# Reading the interface of a minibinder for a plant phosphotransfer protein

The target is a histidine-containing phosphotransfer protein from Brassicaceae. Its site is mostly helical, with hydrophobic side chains and serines lying among other polar and charged residues.

Target sequence: MDIKAIHLKLQEMRQSFFDEGYLNCQYTQIEALEKDSSPYFIVEIITLYFRDSPNVVAALEHELAREPIELPKITKCINRLKSSSASIGAIKINNELEKANILLQAGNIEGMKEAVRHIKKEHSELRAKFETYFQLMRQAGPTEQAVNSSKICM

Starting minibinder, 70 residues: SGEEEKIVKESKKIVRKILEEHEEEYEEIKKAGEDIDPRLALLVRTLRMAIGATNYQHMQQWLILLNWML

Co-folded model of the target and the binder:
């Protein structure tokens, strides 16, 4: 396979994360740190996110199914997910978490359960996109991982 | 800019204290030849990189990651 064709596809896939609204410029900021770190630092960060976040989502689901609910435990799960999602620029998931927080403040537990189902869907979609992207990145090898232009995250 | 330099210096002091808490564990596991939890390895590496940060913007990005990892 042509190495230039692989890098063009990588560029297109990377751009699609932004064009489809999955990632914001925070991802670009984290990506830029890779220059000062080990090869594939961004892969390690994203892998940690997808290793840890399903456990927090499961905990949130568990707490929402309890009677009576314990608001502090639910809030802790939401805040933890918001922190990790914001850190990698996962703006679609973070926006759903903000909606969930508004629903929690309104006492709308059934709405919360629906929001969590949507978060799981968005999470699964993002995970699948990254898996495909990283598979192609491994085919390209470590020598062509130039960082694109950076923007200050707004 | 003087205020940003002060924040970077103070941030490094905090990061060093946190690194001291985790680095001993990391080095003991490494010396024993055991498999290191990837989370601990990434945390220690991130702490070490943050100490080396020379500008405010990079320090802020390292701190964002550390806030999540801790």
């Amino acid at each position: 396979m042509d190495i230039k064709a692989i890098h063009l596809k990588l560029q297109e896939m990377r751009q699609s994360f932004f064009d489809e609204g999955y990632l914001n410029c925070q991802y670009t900021q984290i990506e830029a740190l890779e220059k000062d770190s080990s090869p594939y630092f961004i892969v390690e960060i994203i892998t940690l996110y997808f290793r840890d976040s399903p456990n927090v989502v499961a905990a949130l689901e568990h707490e929402l199914a309890r009677e009576p609910i314990e608001l502090p435990k639910i809030t802790k799960c939401i805040n933890r997910l918001k922190s990790s999602s914001a850190s990698i620029g996962a703006i679609k998931i973070n926006n759903e978490l903000e909606k969930a927080n508004i629903l929690l403040q309104a006492g709308n537990i059934e709405g919360m359960k629906e929001a969590v189902r949507h978060i799981k869907k968005e999470h699964s979609e993002l995970r699948a996109k990254f898996e495909t992207y990283f598979q192609l990145m491994r085919q390209a090898g470590p020598t062509e991982q130039a960082v694109n232009s950076s923007k200050i995250c707004m | 800019s003087g205020e940003e330099e002060k924040i970077v210096k103070e941030s490094k002091k905090i990061v060093r204290k946190i690194l001291e808490e985790h680095e001993e564990e990391y080095e003991e596991i490494k010396k024993a030849g055991e498999d290191i939890d990837p989370r601990l390895a990434l945390l220690v590496r991130t702490l070490r990189m943050a100490i080396g940060a020379t500008n405010y913007q990079h320090m802020q990005q390292w701190l964002i990651l550390l806030n999540w990892m801790l």

The site includes the target's hydrophobic I30, L33, F41, I45 and L48, its polar Q26, Q29, S84 and S87, and its charged D36, E44, R51 and D52. All structures and binding outcomes here are computational estimates, and none has been measured. Each candidate makes one edit to the binder, starting from the best design so far.

## Candidate 1: L65F

Binder L65, in helix 3, rests against target I30, F41 and I45. Would you expect L65F to destabilise the complex?

Prediction: Yes, the complex is likely destabilised, and leucine stays. The variant cannot be placed reliably on the target, so its contacts are unknown. The ring may be too bulky here.

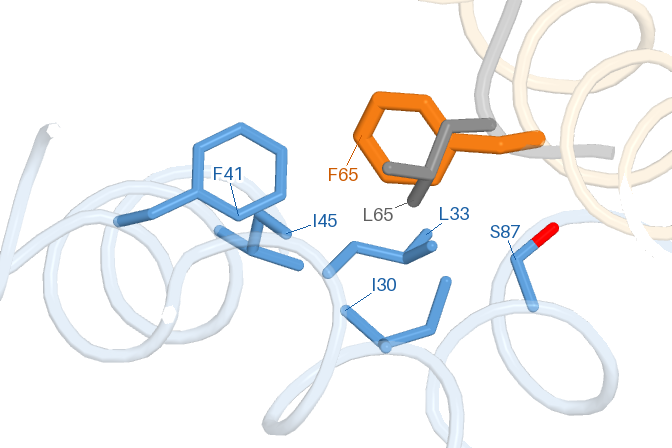
L65F, with the old side chain in gray, the new one in orange, and target I30, L33, F41, I45 and S87 in blue. Dashes in these pictures mark polar contacts in a single prediction; the description keeps to bonds found in a majority of the models.

## Candidate 2: R45K

Binder R45, in helix 2, forms a hydrogen bond with target S38 and a salt bridge with E44. Does R45K enhance binding?

Prediction: Yes, modelled binding improves, and R45K is carried forward. Lysine keeps both interactions and also lies against target F41. Its slimmer, flexible chain may reach the ring while its charge stays paired.

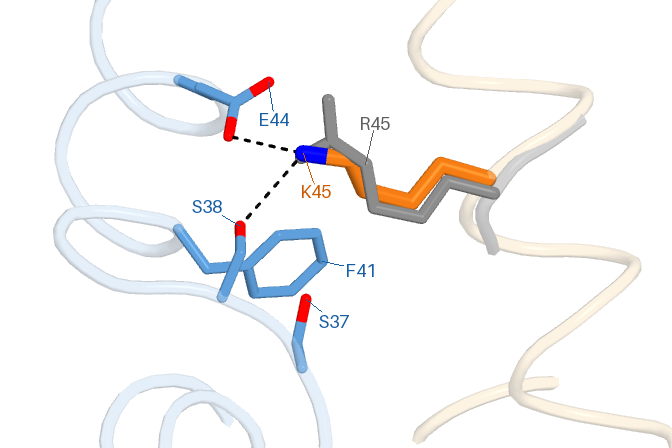
R45K beside target S37, S38, F41 and E44.

## Candidate 3: Q61S

Binder Q61, in helix 3, hydrogen-bonds to target Q26 and touches Q29 and L33. How would you rate Q61S for binding?

Prediction: Neutral, most likely, so the edit is not adopted. Serine retains only the contact with target L33, which suggests that the hydrogen bond contributes little.

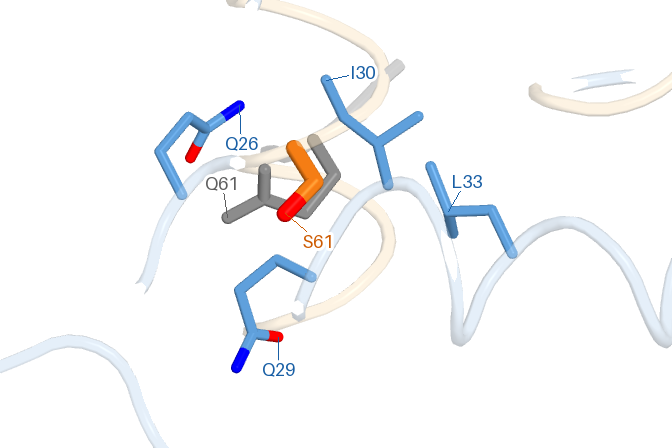
Q61S near target Q26, Q29, I30 and L33.

## Candidate 4: A53T

Binder A53 sits in a loop and makes no lasting contact with the target. How should A53T rank against the best design so far?

Prediction: Above it in computed binding, and A53T joins R45K. Threonine makes no lasting contact either, so the interface does not explain the gain.

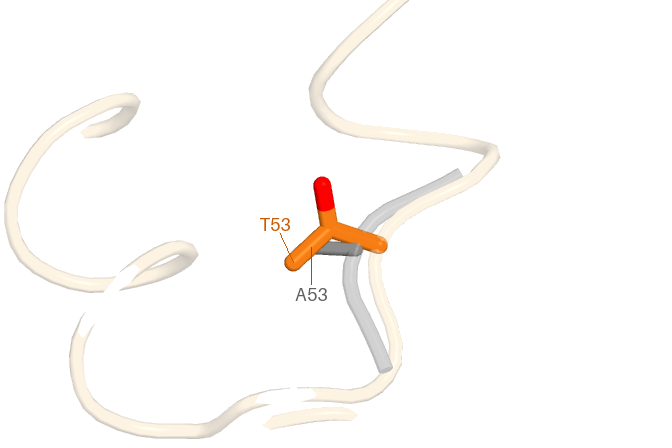
A53T, with no target residue close enough to draw.

## Candidate 5: L65F

In the R45K/A53T binder, L65 of helix 3 still meets target I30, F41 and I45. How does L65F stack up against this design?

Prediction: Behind it in expected binding. Phenylalanine keeps those partners and adds target L33 and S87, but binder H58 loses its hydrogen bond to target D36. The larger ring may nudge the helix out of position.

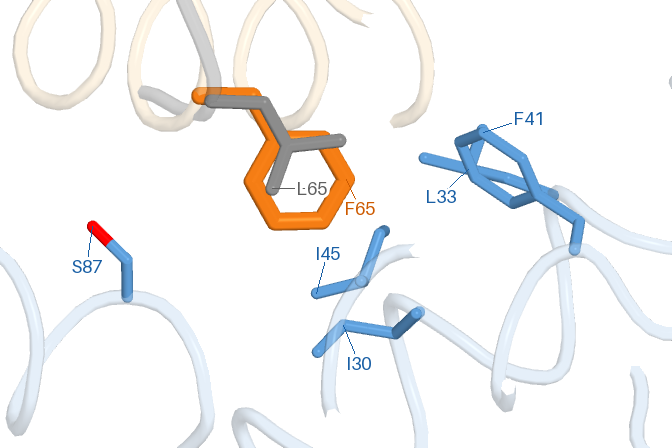
L65F among target I30, L33, F41, I45 and S87.

## Candidate 6: D37Y

Binder D37, in a loop, forms a salt bridge with target R51. Would you expect D37Y to destabilise the complex?

Prediction: Yes, a less stable complex is expected. Tyrosine finds no consistent partner, although binder P38 now touches target R51. That contact probably cannot repay the lost charge pair.

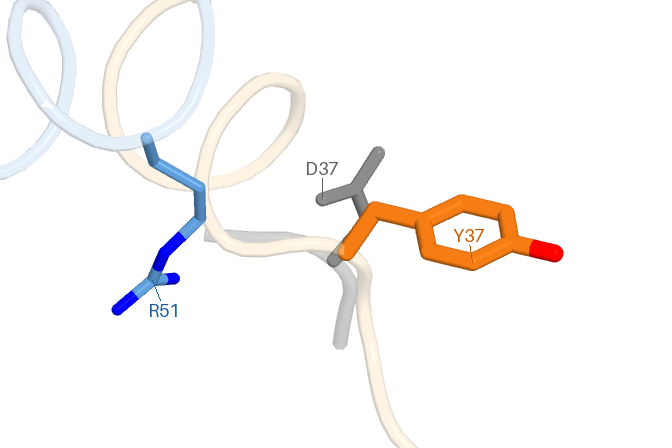
D37Y beside target R51.

## Candidate 7: L42F

Binder L42, in helix 2, nestles among target F41, E44, I45 and L48. Does L42F enhance binding?

Prediction: No, it reduces modelled binding. Phenylalanine meets the same residues, but binder R39 no longer rests on target L48. The added bulk seems to disturb a neighbour without reaching anything new.

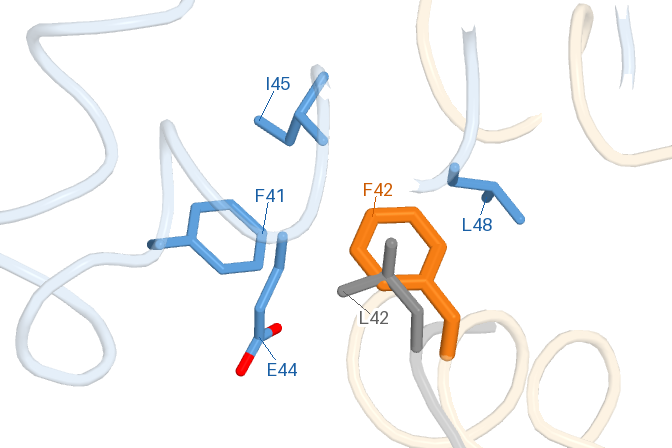
L42F among target F41, E44, I45 and L48.

## Candidate 8: I64S

Binder I64, in helix 3, leans on target S87. How would you rate I64S for binding?

Prediction: Harmful, most likely. Serine only grazes target Q26 and S87. Isoleucine probably covers surface that a small polar side chain leaves open to water.

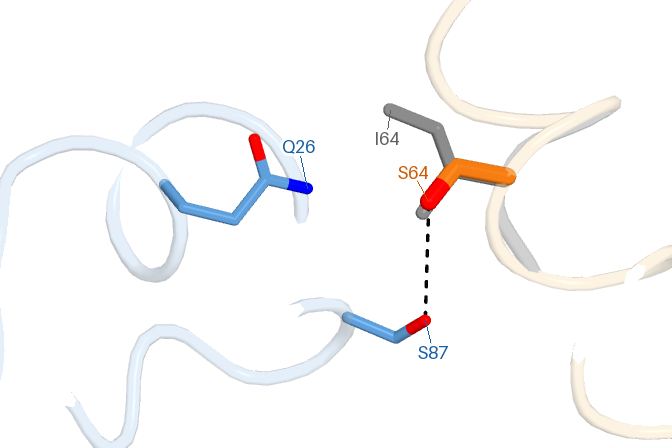
I64S near target Q26 and S87.

## Candidate 9: M49S

Binder M49, in helix 2, lies against target D36 and S37. How should M49S rank against the best design so far?

Prediction: Level with it in computed binding, so methionine stays. Serine hardly reaches either residue, suggesting that methionine gains little from these polar partners.

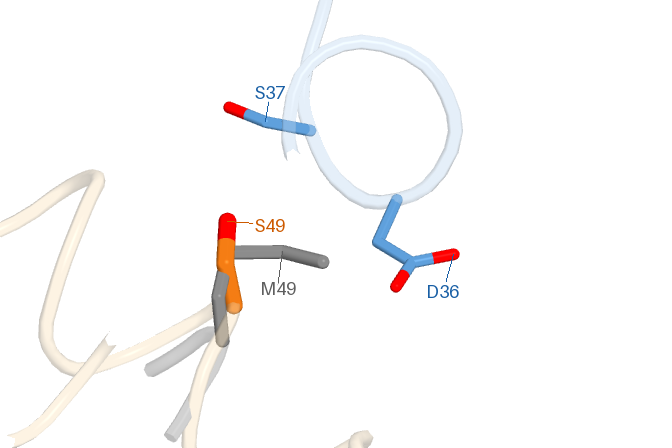
M49S beside target D36 and S37.

## Candidate 10: Q61H

In helix 3, binder Q61 has its hydrogen bond to target Q26 and its contacts with Q29 and L33. How does Q61H stack up against the best design so far?

Prediction: Behind it in modelled binding. Histidine preserves these interactions and adds a hydrogen bond to target Q29, so contacts alone do not explain the loss. A rigid ring may fit awkwardly here.

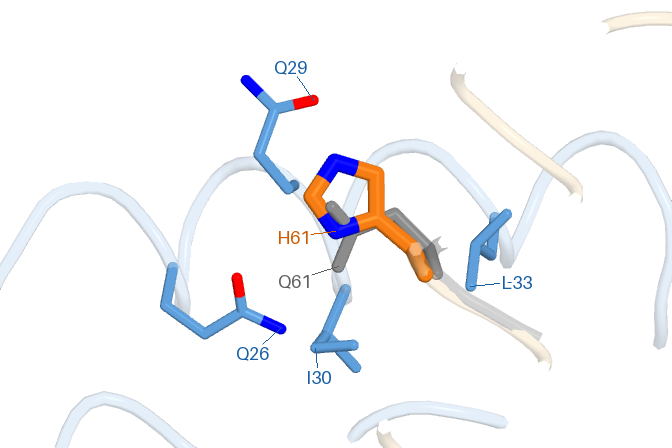
Q61H near target Q26, Q29, I30 and L33.

## Candidate 11: L65D

Binder L65 extends from helix 3 to target I30, F41 and I45. Would you expect L65D to destabilise the complex?

Prediction: Yes, the computed loss is large. No reliable bound arrangement emerges. The likely cause is the cost of stripping water from a charged group and burying it among hydrophobic residues.

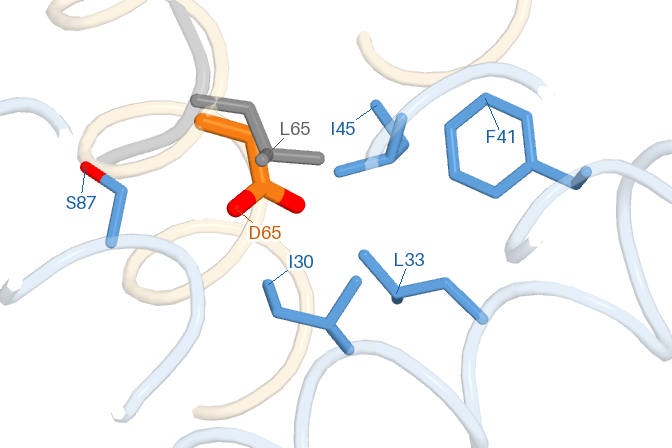
L65D laid onto the earlier design's pose, with target I30, L33, F41, I45 and S87.

## Candidate 12: W62Y

Binder W62, in helix 3, presses against target L33 and F41. Does W62Y enhance binding?

Prediction: Yes, stronger binding is expected, and W62Y is kept. Tyrosine holds on to target L33, gives up F41 and hydrogen-bonds to D36. Binder P38, K45 and M49 gain packing against target R51, E44 and F41, respectively. The smaller ring may let helix 2 settle closer, while its hydroxyl suits the acidic neighbour.

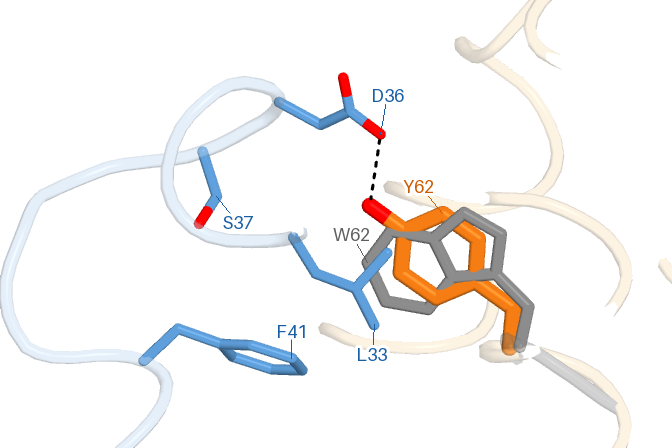
W62Y beside target L33, D36, S37 and F41.

## Candidate 13: Q57K

Binder Q57, in helix 3, brushes target S150 and I152 in the best design so far. How would you rate Q57K for binding?

Prediction: Neutral, most likely, and glutamine remains. Lysine has no persistent target contact, so there is probably little to gain or lose.

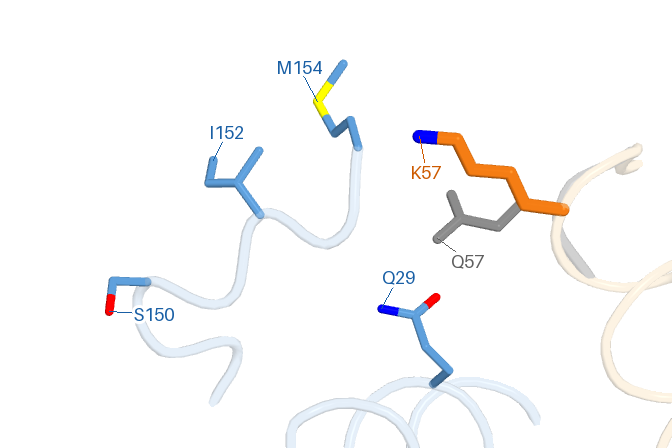
Q57K with target Q29, S150, I152 and M154.

## Candidate 14: W68I

Binder W68, in helix 3, spans target I45, L48, Y49, S84 and S87. How should W68I rank against the best design so far?

Prediction: Below it in expected binding. Isoleucine reaches only the serines, and binder R39 and M69 both lose contact with target L48. Hydrophobicity alone seems insufficient without the reach of tryptophan's broad ring.

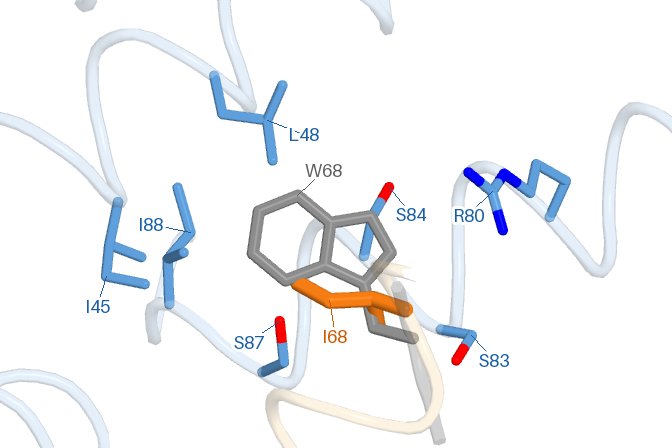
W68I with target I45, L48, R80, S83, S84, S87 and I88.

## Candidate 15: Q61T

Binder Q61, in helix 3, now touches target Q29, I30 and L33 while hydrogen-bonding to Q26. How does Q61T stack up against the best design so far?

Prediction: Ahead of it in modelled binding, and Q61T is carried forward. Threonine keeps the packing without the hydrogen bond, while binder M49 reaches target L33 and binder L65 reaches target S87. Threonine may supply packing that serine lacks without histidine's bulk, though those edits were assessed before W62Y.

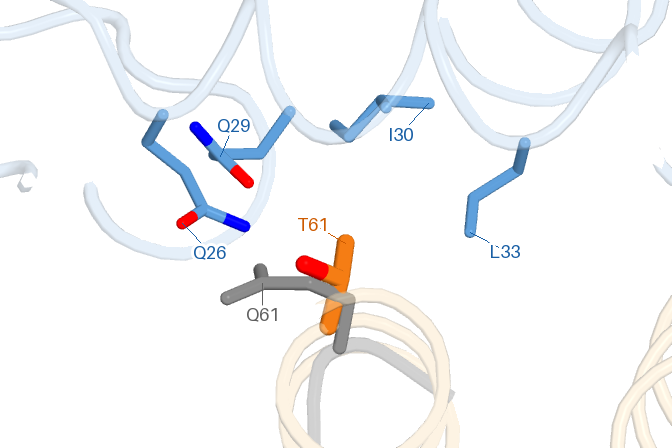
Q61T near target Q26, Q29, I30 and L33.

## Candidate 16: L42I

Binder L42, in helix 2, contacts target F41, E44, I45 and L48. Would you expect L42I to destabilise the complex?

Prediction: No, stability likely stays about the same, and leucine is retained. Isoleucine touches only target E44 and L48. Given the phenylalanine result, size may matter more here than the exact contacts.

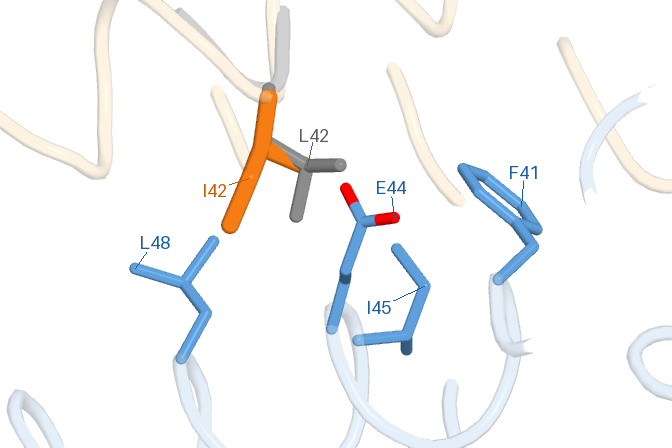
L42I among target F41, E44, I45 and L48.

## Candidate 17: E20K

Binder E20, in helix 1, has no regular partner on the target. Does E20K enhance binding?

Prediction: No, computed binding is essentially unaltered, and the edit is left out. Lysine also finds no partner, so the charge reversal probably lies too far from the site to matter.

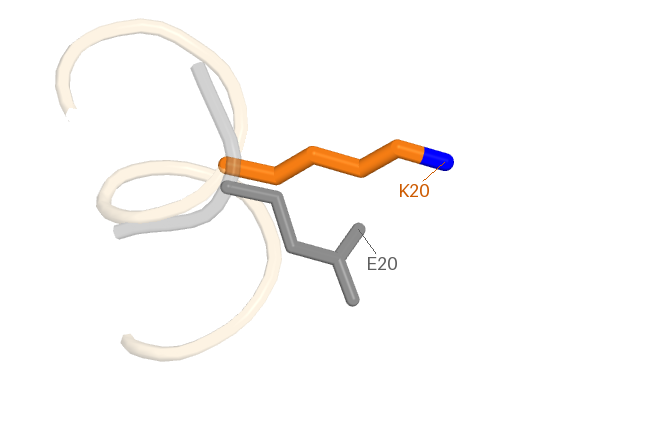
E20K, with no target residue near enough to show.

## The best design overall

The best design carries R45K/A53T/Q61T/W62Y. It ranks far above the start in predicted binding, and its interface is modelled with confidence.

Final sequence: SGEEEKIVKESKKIVRKILEEHEEEYEEIKKAGEDIDPRLALLVKTLRMAIGTTNYQHMQTYLILLNWML

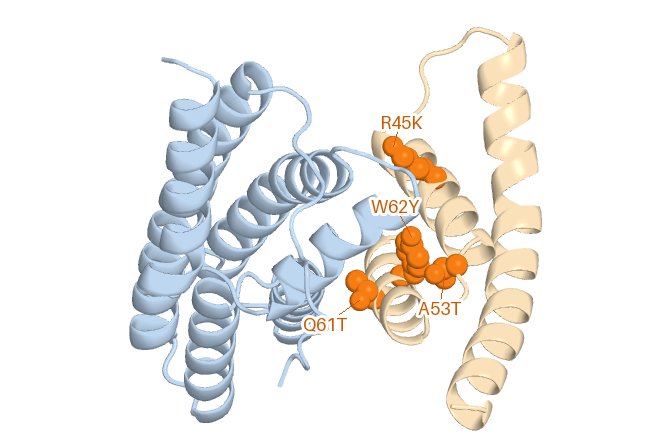
The final complex, with the target in pale blue, the binder in pale orange and the side chains of R45K/A53T/Q61T/W62Y as orange spheres.

## What this target wants from a binder

The predictions favour a closely fitted hydrophobic core built from binder helices 2 and 3. It uses leucine at 65 against target I30, F41 and I45, and tryptophan at 68 reaching from target I45 and L48 to S84 and S87. Leucine or isoleucine suits binder position 42, and isoleucine suits 64.

Around that core, they favour aspartate at binder position 37 for target R51, lysine at 45 for target E44 and S38, and tyrosine at 62 for target L33 and D36. Compact threonine is preferred at binder position 61, and also at 53, for reasons the contacts do not reveal. Binder positions 20, 49 and 57 tolerate the edits tried, although M49 was varied before it gained its hydrophobic partners.

Above all, the predictions argue against a negative charge at binder position 65. They also disfavour rings at 42, 61 and 65, smaller side chains at 64 and 68, and loss of the salt bridge at 37. An edit that adds contacts can still lower predicted binding, so its effect on neighbouring residues deserves equal attention.